Engineer: The target is a DUF3850 domain-containing protein from Flavobacteriales, possibly a single domain of it: MRVHELKVKQPFYDDLYFQKKSFEVRLNDRNYKKGDILHLKEFPKENFEKQTGLFREVIYILEGGEYGIKKDYVVLGLKKIEIK

The starting binder is an antibody Fv, numbered sequentially along each chain: VH: EVQLVESGGGLVQPGGSLRLSCAASGYTISNKVMNWVRQAPGKGLEWVGMILAAIQLERYNQKFKDRFTISVDKSKNTLYLQMNSLRAEDTAVYYCARTITSYPGYPFGYWGQGTLVTVSS VL: DIQMTQSPSSLSASVGDRVTITCRASKTIKKFLAWYQQKPGKAPKLLIYSASSLQSGVPSRFSGSGSGTDFTLTISSLQPEDFATYYCQQYDDDPWTFGQGTKVEIK

This is the structural model for those sequences.
């Protein structure tokens, strides 16, 4: 299980924050696996390194090569992480 | 700039306990994956475990199951390693380490200088 | 657990020599391999990540290659400051594991 820090531009960052968007489309240069954690940080953003960002769990992976999605890309289905 | 400083090492008898500290500066420790790595004298490196405090995620090398616990004090920006039921084979230099976040890397780009733990009668 | 095996355990070489160190994973780790240099009494220093990407500030005489299970660190022209122990490490899946190390001694 790995934690991936990813930059997210607006409006997609806000859509993820408000849970209107529950997925990411990415080049699969990270070998994403179910159970991996995405640490999503808004970019560009002043004081980028200091932001808390969003944490999401990868619960589904659709590999590219069909339906118009490029072969080296994936669609990552995301779940909000429950914190006690 | 990022700095990591370990402390709390020393001599302890078998069966004893010891808590190591790693003071972090230059970033918010709870938002980054923090690791403990150890190195027995004259031997190689061994990953102990990690924590991502922001989501209460902990992972351990099963070798240390139930003896070692990693924690973070957010107010002190400090990582801890609680070691219990210590054995002679736990004698090592203990490092805290942070992953790099540069795409596409996740290996340990930031290391402290280490603290020596000696478990001996 | 993914086991990492380095070869050789130690070597001696002269300044200017080309040095090659190998690392084998017990199963595919794709390109999720790092190389570290460690000098006596010091913390490890990251040299290479993603099998072949050079970390900032590392001299260009260091290079890495490989993917899958077989990986190589090369020092193209050994320098006196390259006396150290070198470790490979996989970061494809936890527990994150290291090779046993290769000690490089300068003649």
């Amino acid at each position: 299980m790995r934690v991936h820090e990813l930059k997210v531009k607006q409006p997609f960052y806000d859509d993820l924050y408000f849970q209107k968007k529950s997925f990411e489309v990415r080049l699969n240069d990270r070998n994403y696996k179910k159970g991996d954690i995405l640490h999503l940080k808004e970019f560009p953003k002043e004081n980028f390194e200091k932001q808390t960002g969003l944490f999401r769990e990868v619960i589904y992976i659709l590999e590219g090569g069909e339906y118009g999605i490029k072969k080296d890309y994936v669609v990552l289905g995301l779940k909000k992480i429950e914190i006690k | 700039e990022v700095q990591l400083v370990e402390s709390g090492g020393g001599l302890v008898q078998p069966g004893g306990s010891l808590r190591l500290s790693c003071a972090a500066s230059g970033y918010t420790i709870s938002n980054k994956v923090m690791n403990w790595v150890r190195q027995a004298p004259g031997k190689g490196l061994e990953w102990v475990g990690m924590i991502l405090a922001a989501i209460q995620l902990e992972r351990y090398n099963q070798k240390f199951k139930d003896r070692f616990t990693i924690s973070v004090d957010k107010s002190k920006n400090t990582l801890y390693l609680q070691m219990n039921s210590l054995r002679a084979e736990d004698t090592a230099v203990y490092y805290c380490a942070r992953t790099i976040t540069s795409y596409p890397g996740y290996p340990f780009g930031y290391w402290g200088q280490g603290t020596l733990v000696t478990v001996s009668s | 657990d993914i086991q990492m095996t380095q070869s050789p355990s130690s070597l001696s070489a002269s300044v200017g020599d080309r040095v090659t160190i190998t690392c084998r994973a017990s199963k595919t780790i794709k390109k999720f391999l790092a190389w570290y240099q460690q000098k006596p009494g010091k913390a490890p220093k990251l040299l290479i990540y993603s099998a072949s990407s050079l970390q900032s500030g590392v001299p260009s005489r260091f290079s890495g290659s490989g993917s899958g299970t077989d990986f190589t660190l090369t020092i193209s022209s050994l320098q006196p400051e390259d006396f150290a122990t070198y470790y490979c490490q996989q970061y494809d899946d936890d527990p994150w594991t290291f090779g046993q190390g290769t000690k490089v001694e300068i003649k």

Where do they meet?

Analyst: The site centers on the target's N-terminal stretch, Met1 to Glu5. Heavy-chain CDR-H2 covers a hydrophobic patch of Val3, Ile37, Phe55, Ile81 and Ile83, while CDR-H3 and the light chain reach Arg2 and a loop carrying Asp29, Arg30, Asn31 and Lys33. All structures and binding effects here are computed, not measured.

Engineer: What happens with light-chain p.Phe32Tyr and p.Asp94Ser?

Analyst: The mutant is predicted to bind worse than the start. Phe32 lies against target Arg2, Arg30 and Asn31, and Asp94 hydrogen-bonds to the target's Met1 backbone. No reliable binding arrangement emerges for the mutant, so neither swap can be singled out.

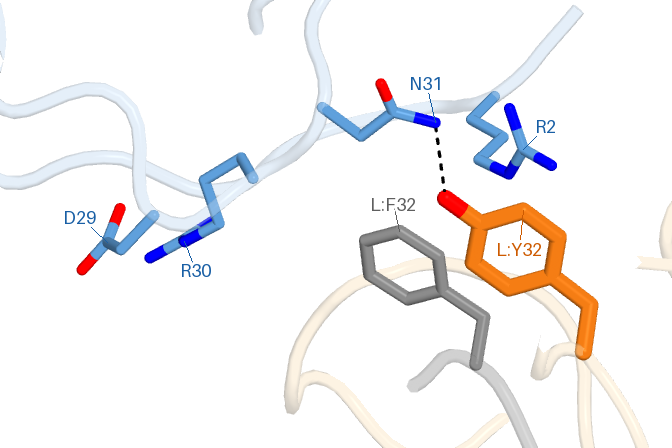
Light-chain p.Phe32Tyr near target Arg2, Arg30 and Asn31, with the old side chain gray, the new one orange and target residues blue. These views use one predicted model apiece and draw its polar contacts as dashes; the text follows the consensus of the predictions, so the two can differ.

Engineer: And heavy-chain p.Leu57Gln?

Analyst: That is a predicted loss. Both side chains touch target Met1 from CDR-H2, but a polar amide probably suits the greasy methionine less well than leucine does.

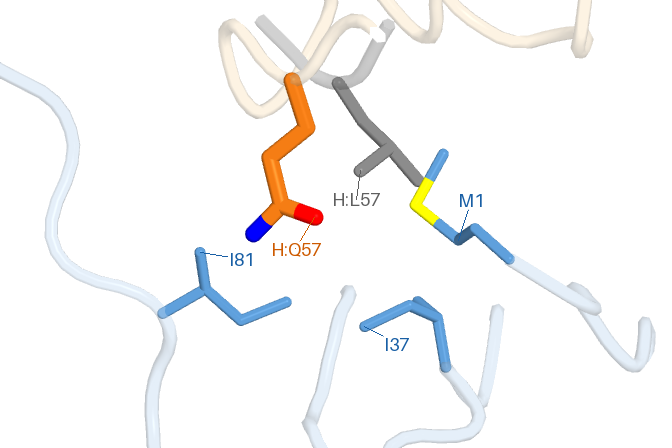
Heavy-chain p.Leu57Gln with target Met1, Ile37 and Ile81.

Engineer: How about heavy-chain p.Ile55Val with light-chain p.Asp94Trp?

Analyst: It scores below the start. The shorter valine keeps target Phe55 and Ile81 but no longer reaches Ile37 or Ile83. Tryptophan replaces aspartate's hydrogen bond to Met1 with packing, and heavy-chain Arg59 loses touch with Met1. Either swap could be responsible.

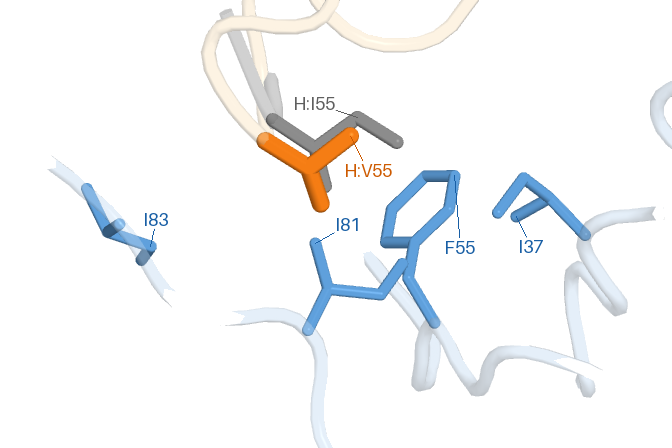
Heavy-chain p.Ile55Val with target Ile37, Phe55, Ile81 and Ile83.

Engineer: What does heavy-chain p.Leu57Pro do?

Analyst: It is computed to be strongly unfavorable, and the complex cannot be modelled with confidence. Proline removes the leucine that meets target Met1 and restricts the backbone, which may distort CDR-H2.

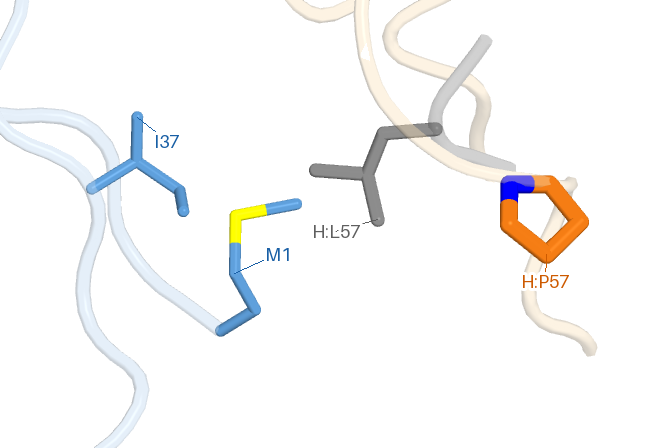
Heavy-chain p.Leu57Pro with target Met1 and Ile37.

Engineer: What about light-chain p.Asp92Gly?

Analyst: The prediction is for worse binding. Asp92, in CDR-L3, makes a salt bridge and a backbone hydrogen bond with target Lys33. Glycine loses both and bonds to Arg2 through its backbone instead. Other contacts shift too, but the missing charge pair is a plausible cause. The starting sequence remains the working design.

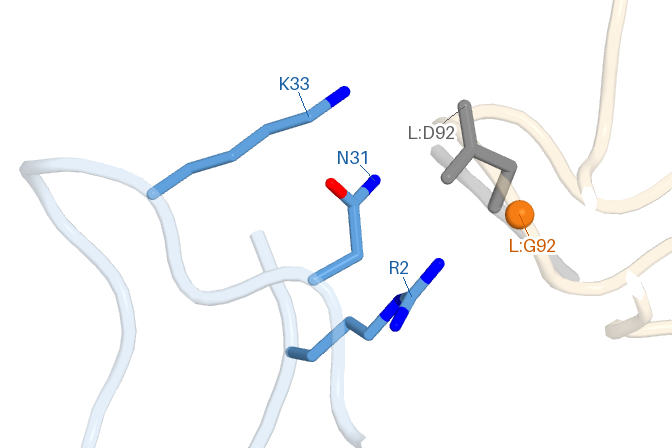
Light-chain p.Asp92Gly with target Arg2, Asn31 and Lys33.

Engineer: In CDR-H3, how do heavy-chain p.Tyr103Trp and p.Tyr106Gln fare?

Analyst: Together they score about level with the working design and are not kept. Trp103 still rests on target Asp29 and Arg30 but lacks tyrosine's hydrogen bond to Asp29. Gln106 keeps Arg2 and Val3, exchanging the hydrogen bond and packing with His4 for a bond to the Val3 backbone. Gains and losses may cancel.

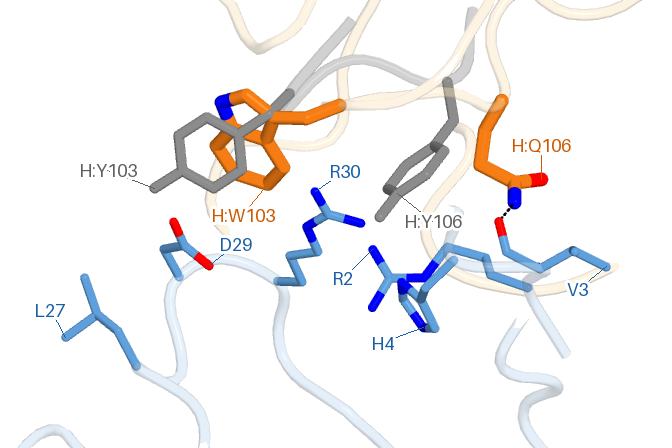
Heavy-chain p.Tyr103Trp and p.Tyr106Gln with target Arg2, Val3, His4, Asp29 and Arg30.

Engineer: And light-chain p.Asp94Thr alone?

Analyst: Predicted binding is essentially unchanged, so Asp94 stays. Threonine only grazes target Met1, and the hydrogen bond there disappears, along with some contacts elsewhere. That bond therefore seems dispensable.

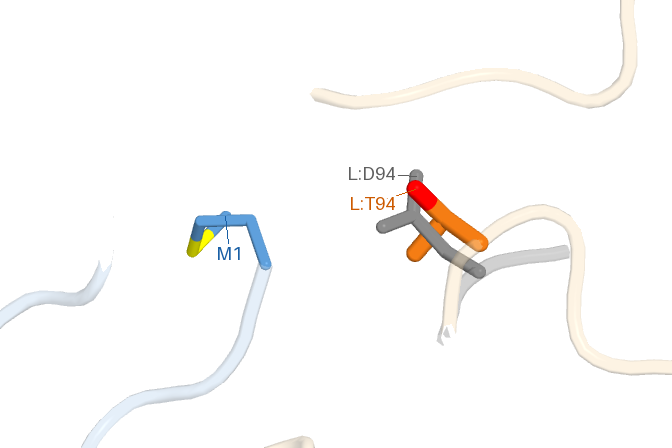
Light-chain p.Asp94Thr with target Met1.

Engineer: What comes of heavy-chain p.Ala54His with p.Leu57Asn?

Analyst: A large predicted loss, with no dependable model of the complex. Ala54 sits against target Phe55 and Leu57 against Met1, so both swaps put polar groups at nonpolar contacts. That fits the glutamine result at 57, though their separate effects are unknown.

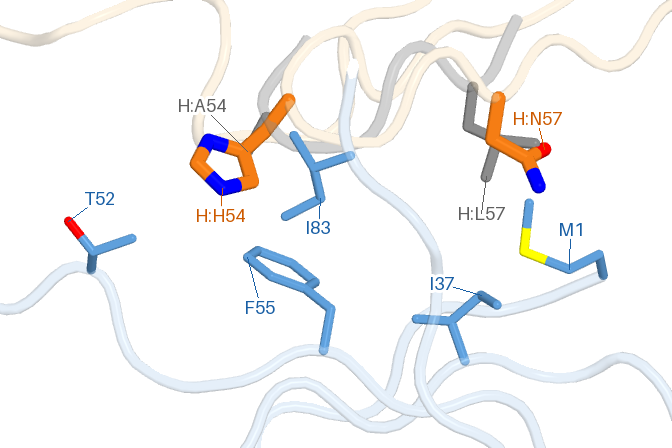
Heavy-chain p.Ala54His and p.Leu57Asn with target Met1, Ile37 and Phe55.

Engineer: What about heavy-chain p.Tyr106His?

Analyst: This mutant is predicted to bind better and becomes the working design. Histidine keeps the packing on target Arg2 and Val3, gives up His4 and hydrogen-bonds to the Val3 backbone. A compact polar ring may fit this strand edge better. Glutamine makes the same bond in a mutant with no net gain, however, and heavy-chain Tyr103 now loses Asp29, so the contacts only partly explain it.

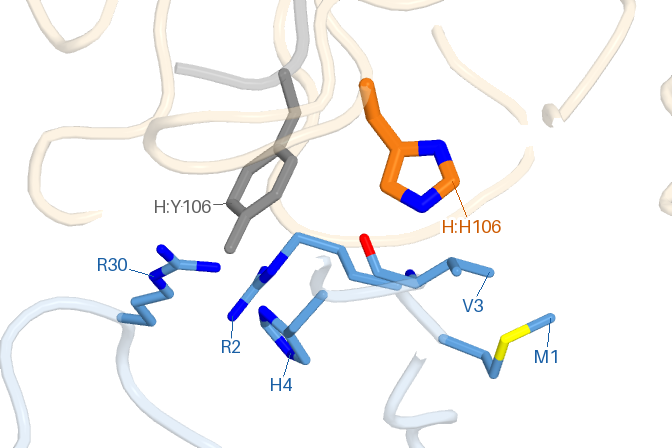
Heavy-chain p.Tyr106His with target Arg2, Val3 and His4.

Engineer: On that background, heavy-chain p.Tyr103Gly and p.Pro104Ser?

Analyst: The pair is computed to be favorable, and both join the working design. Glycine gives up tyrosine's packing on target Arg30, only brushing it and Glu5. Serine packs against and hydrogen-bonds to His4, which proline hardly reaches. A slimmer, more flexible loop may settle closer, but the credit cannot be divided.

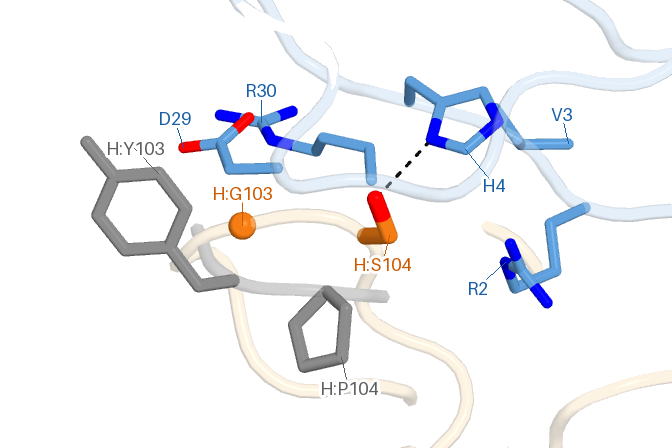
Heavy-chain p.Tyr103Gly and p.Pro104Ser with target His4, Asp29 and Arg30.

Engineer: Then what does heavy-chain p.Ser104Tyr do?

Analyst: It scores below the working design. Serine's contacts with target His4 vanish, and tyrosine merely skims Arg30. Heavy-chain Gln56 also loses a hydrogen bond to the target's Lys84 backbone. The ring is probably too bulky to take serine's place.

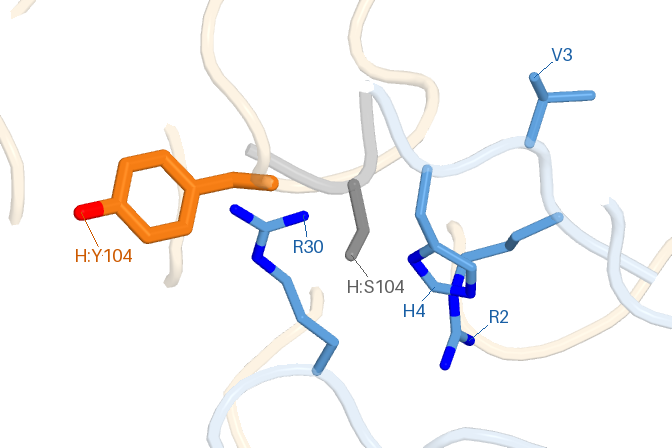
Heavy-chain p.Ser104Tyr with target His4 and Arg30.

Engineer: Back in CDR-H2, heavy-chain p.Leu52Ile with p.Ala54Leu?

Analyst: The predicted effect is about neutral, and neither is kept. Ile52 covers target Val3 and Phe55 as leucine does. Leu54 leaves Phe55 for Ile83 and a backbone hydrogen bond with Lys84. Heavy-chain Asn31 gains contacts while its neighbors Ile55 and Gln56 in CDR-H2 shed some, so the interface seems to rearrange without net benefit.

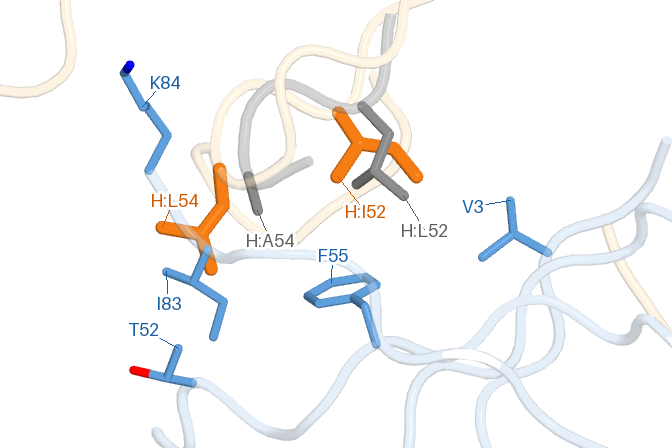
Heavy-chain p.Leu52Ile and p.Ala54Leu with target Val3, Phe55, Ile83 and Lys84.

Engineer: And heavy-chain p.Gly105Arg?

Analyst: That is predicted to bind far worse. Glycine lightly touches target Val3, while arginine finds no consistent partner, although heavy-chain Ser104 gains a backbone bond to Val3. The contacts explain little. The loop may need glycine's flexibility, or a positive charge may be unwelcome near target Arg2 and Arg30.

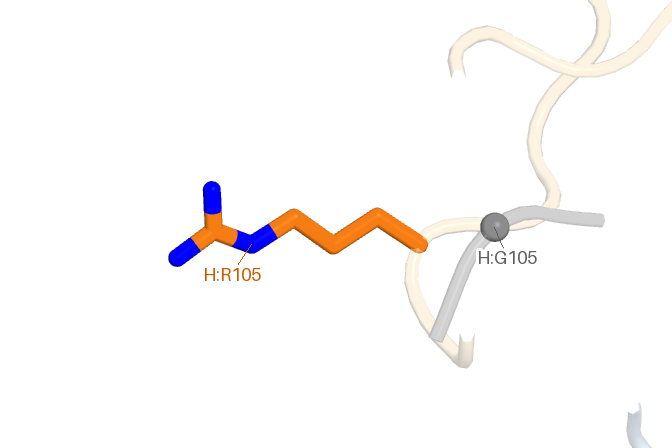
Heavy-chain p.Gly105Arg, with no target residue close enough to be drawn.

Engineer: How does heavy-chain p.Val33Ser do with light-chain p.Phe32Arg?

Analyst: It scores far below the working design and yields no trustworthy binding arrangement. Serine removes a nonpolar partner for target Val3, and arginine replaces the ring lying against target Arg2, Arg30 and Asn31, where it could be repelled. Either might account for the loss.

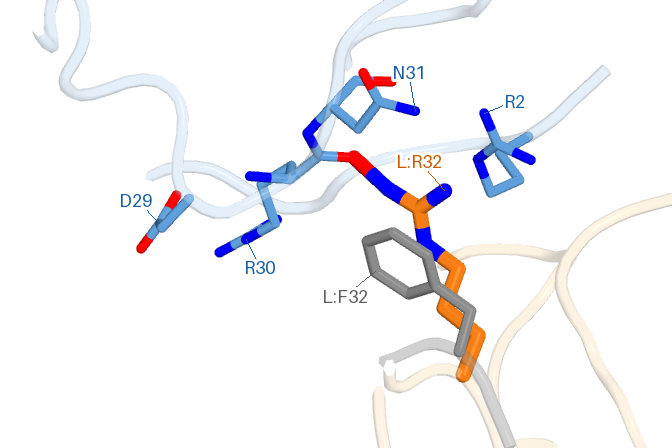
Light-chain p.Phe32Arg with target Arg2, Arg30 and Asn31.

Engineer: What about heavy-chain p.Ile55Leu with p.His106Ile?

Analyst: The combination is computed to be strongly unfavorable. Leu55 stays on the hydrophobic patch, trading target Ile37 for Ile83. Ile106 loses histidine's hold on Arg2 and Val3, and its side chain cannot hydrogen-bond. Light-chain Asp93 also loses its bond to the Met1 backbone. Position 106 looks the likelier cause, but it is not isolated.

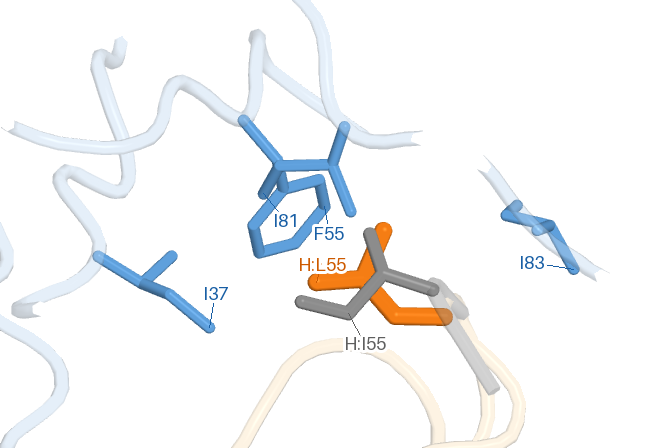
Heavy-chain p.Ile55Leu with target Ile37, Phe55, Ile81 and Ile83.

Engineer: And light-chain p.Tyr91Asp?

Analyst: It brings a predicted gain and enters the working design. Both residues hydrogen-bond to target Arg2 through their backbone. What changes is CDR-H3: heavy-chain Thr101 gains packing on Val3 and backbone bonds with Glu5 and Arg30, while His106 loses its Val3 packing. Removing the ring may let that loop reseat. The negative charge may also suit Arg2, though Asp91 shows no salt bridge.

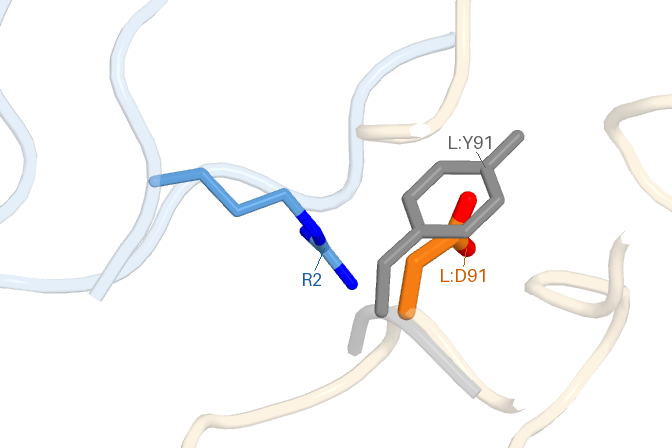
Light-chain p.Tyr91Asp with target Arg2.

Engineer: Which design comes out best overall?

Analyst: The one carrying heavy-chain p.Tyr103Gly, p.Pro104Ser and p.Tyr106His with light-chain p.Tyr91Asp. It is predicted to bind far better than the start, with a confidently modelled interface: VH: EVQLVESGGGLVQPGGSLRLSCAASGYTISNKVMNWVRQAPGKGLEWVGMILAAIQLERYNQKFKDRFTISVDKSKNTLYLQMNSLRAEDTAVYYCARTITSGSGHPFGYWGQGTLVTVSS VL: DIQMTQSPSSLSASVGDRVTITCRASKTIKKFLAWYQQKPGKAPKLLIYSASSLQSGVPSRFSGSGSGTDFTLTISSLQPEDFATYYCQQDDDDPWTFGQGTKVEIK

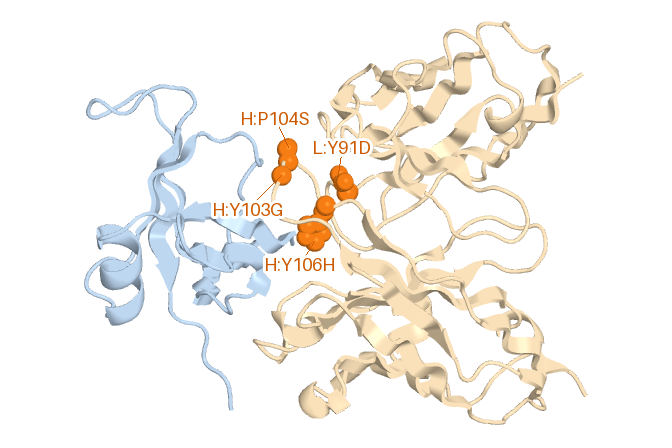
The whole final complex, with the target pale blue, the binder pale orange and side chains that differ from the start as orange spheres.

Engineer: So what does this target want from a binder?

Analyst: The predictions favor nonpolar side chains over Met1, Val3 and the Phe55 patch, supplied by heavy-chain Val33, Leu52, Ala54, Ile55 and Leu57. Of these, only Leu57 is changed alone, and 52 and 54 tolerate a joint aliphatic substitution.

In CDR-H3 they favor small residues at 103 to 105 and histidine at 106. In the final model, the backbone of heavy-chain 101 to 103 bonds to target Arg30, Ser104 now bonds to the Asp29 backbone, and His106 to the Val3 backbone.

On the light chain they favor Asp91 and Asp92 facing the basic residues, with Asp92 forming salt bridges to target Arg2 and Lys33. Phe32 lies alongside and is best retained, though the evidence comes only from paired swaps. Position 94 accepts threonine.

The predictions argue against glutamine or proline at heavy-chain 57, tyrosine at 104, arginine at 105, and stripping light-chain 92 of its acidic side chain.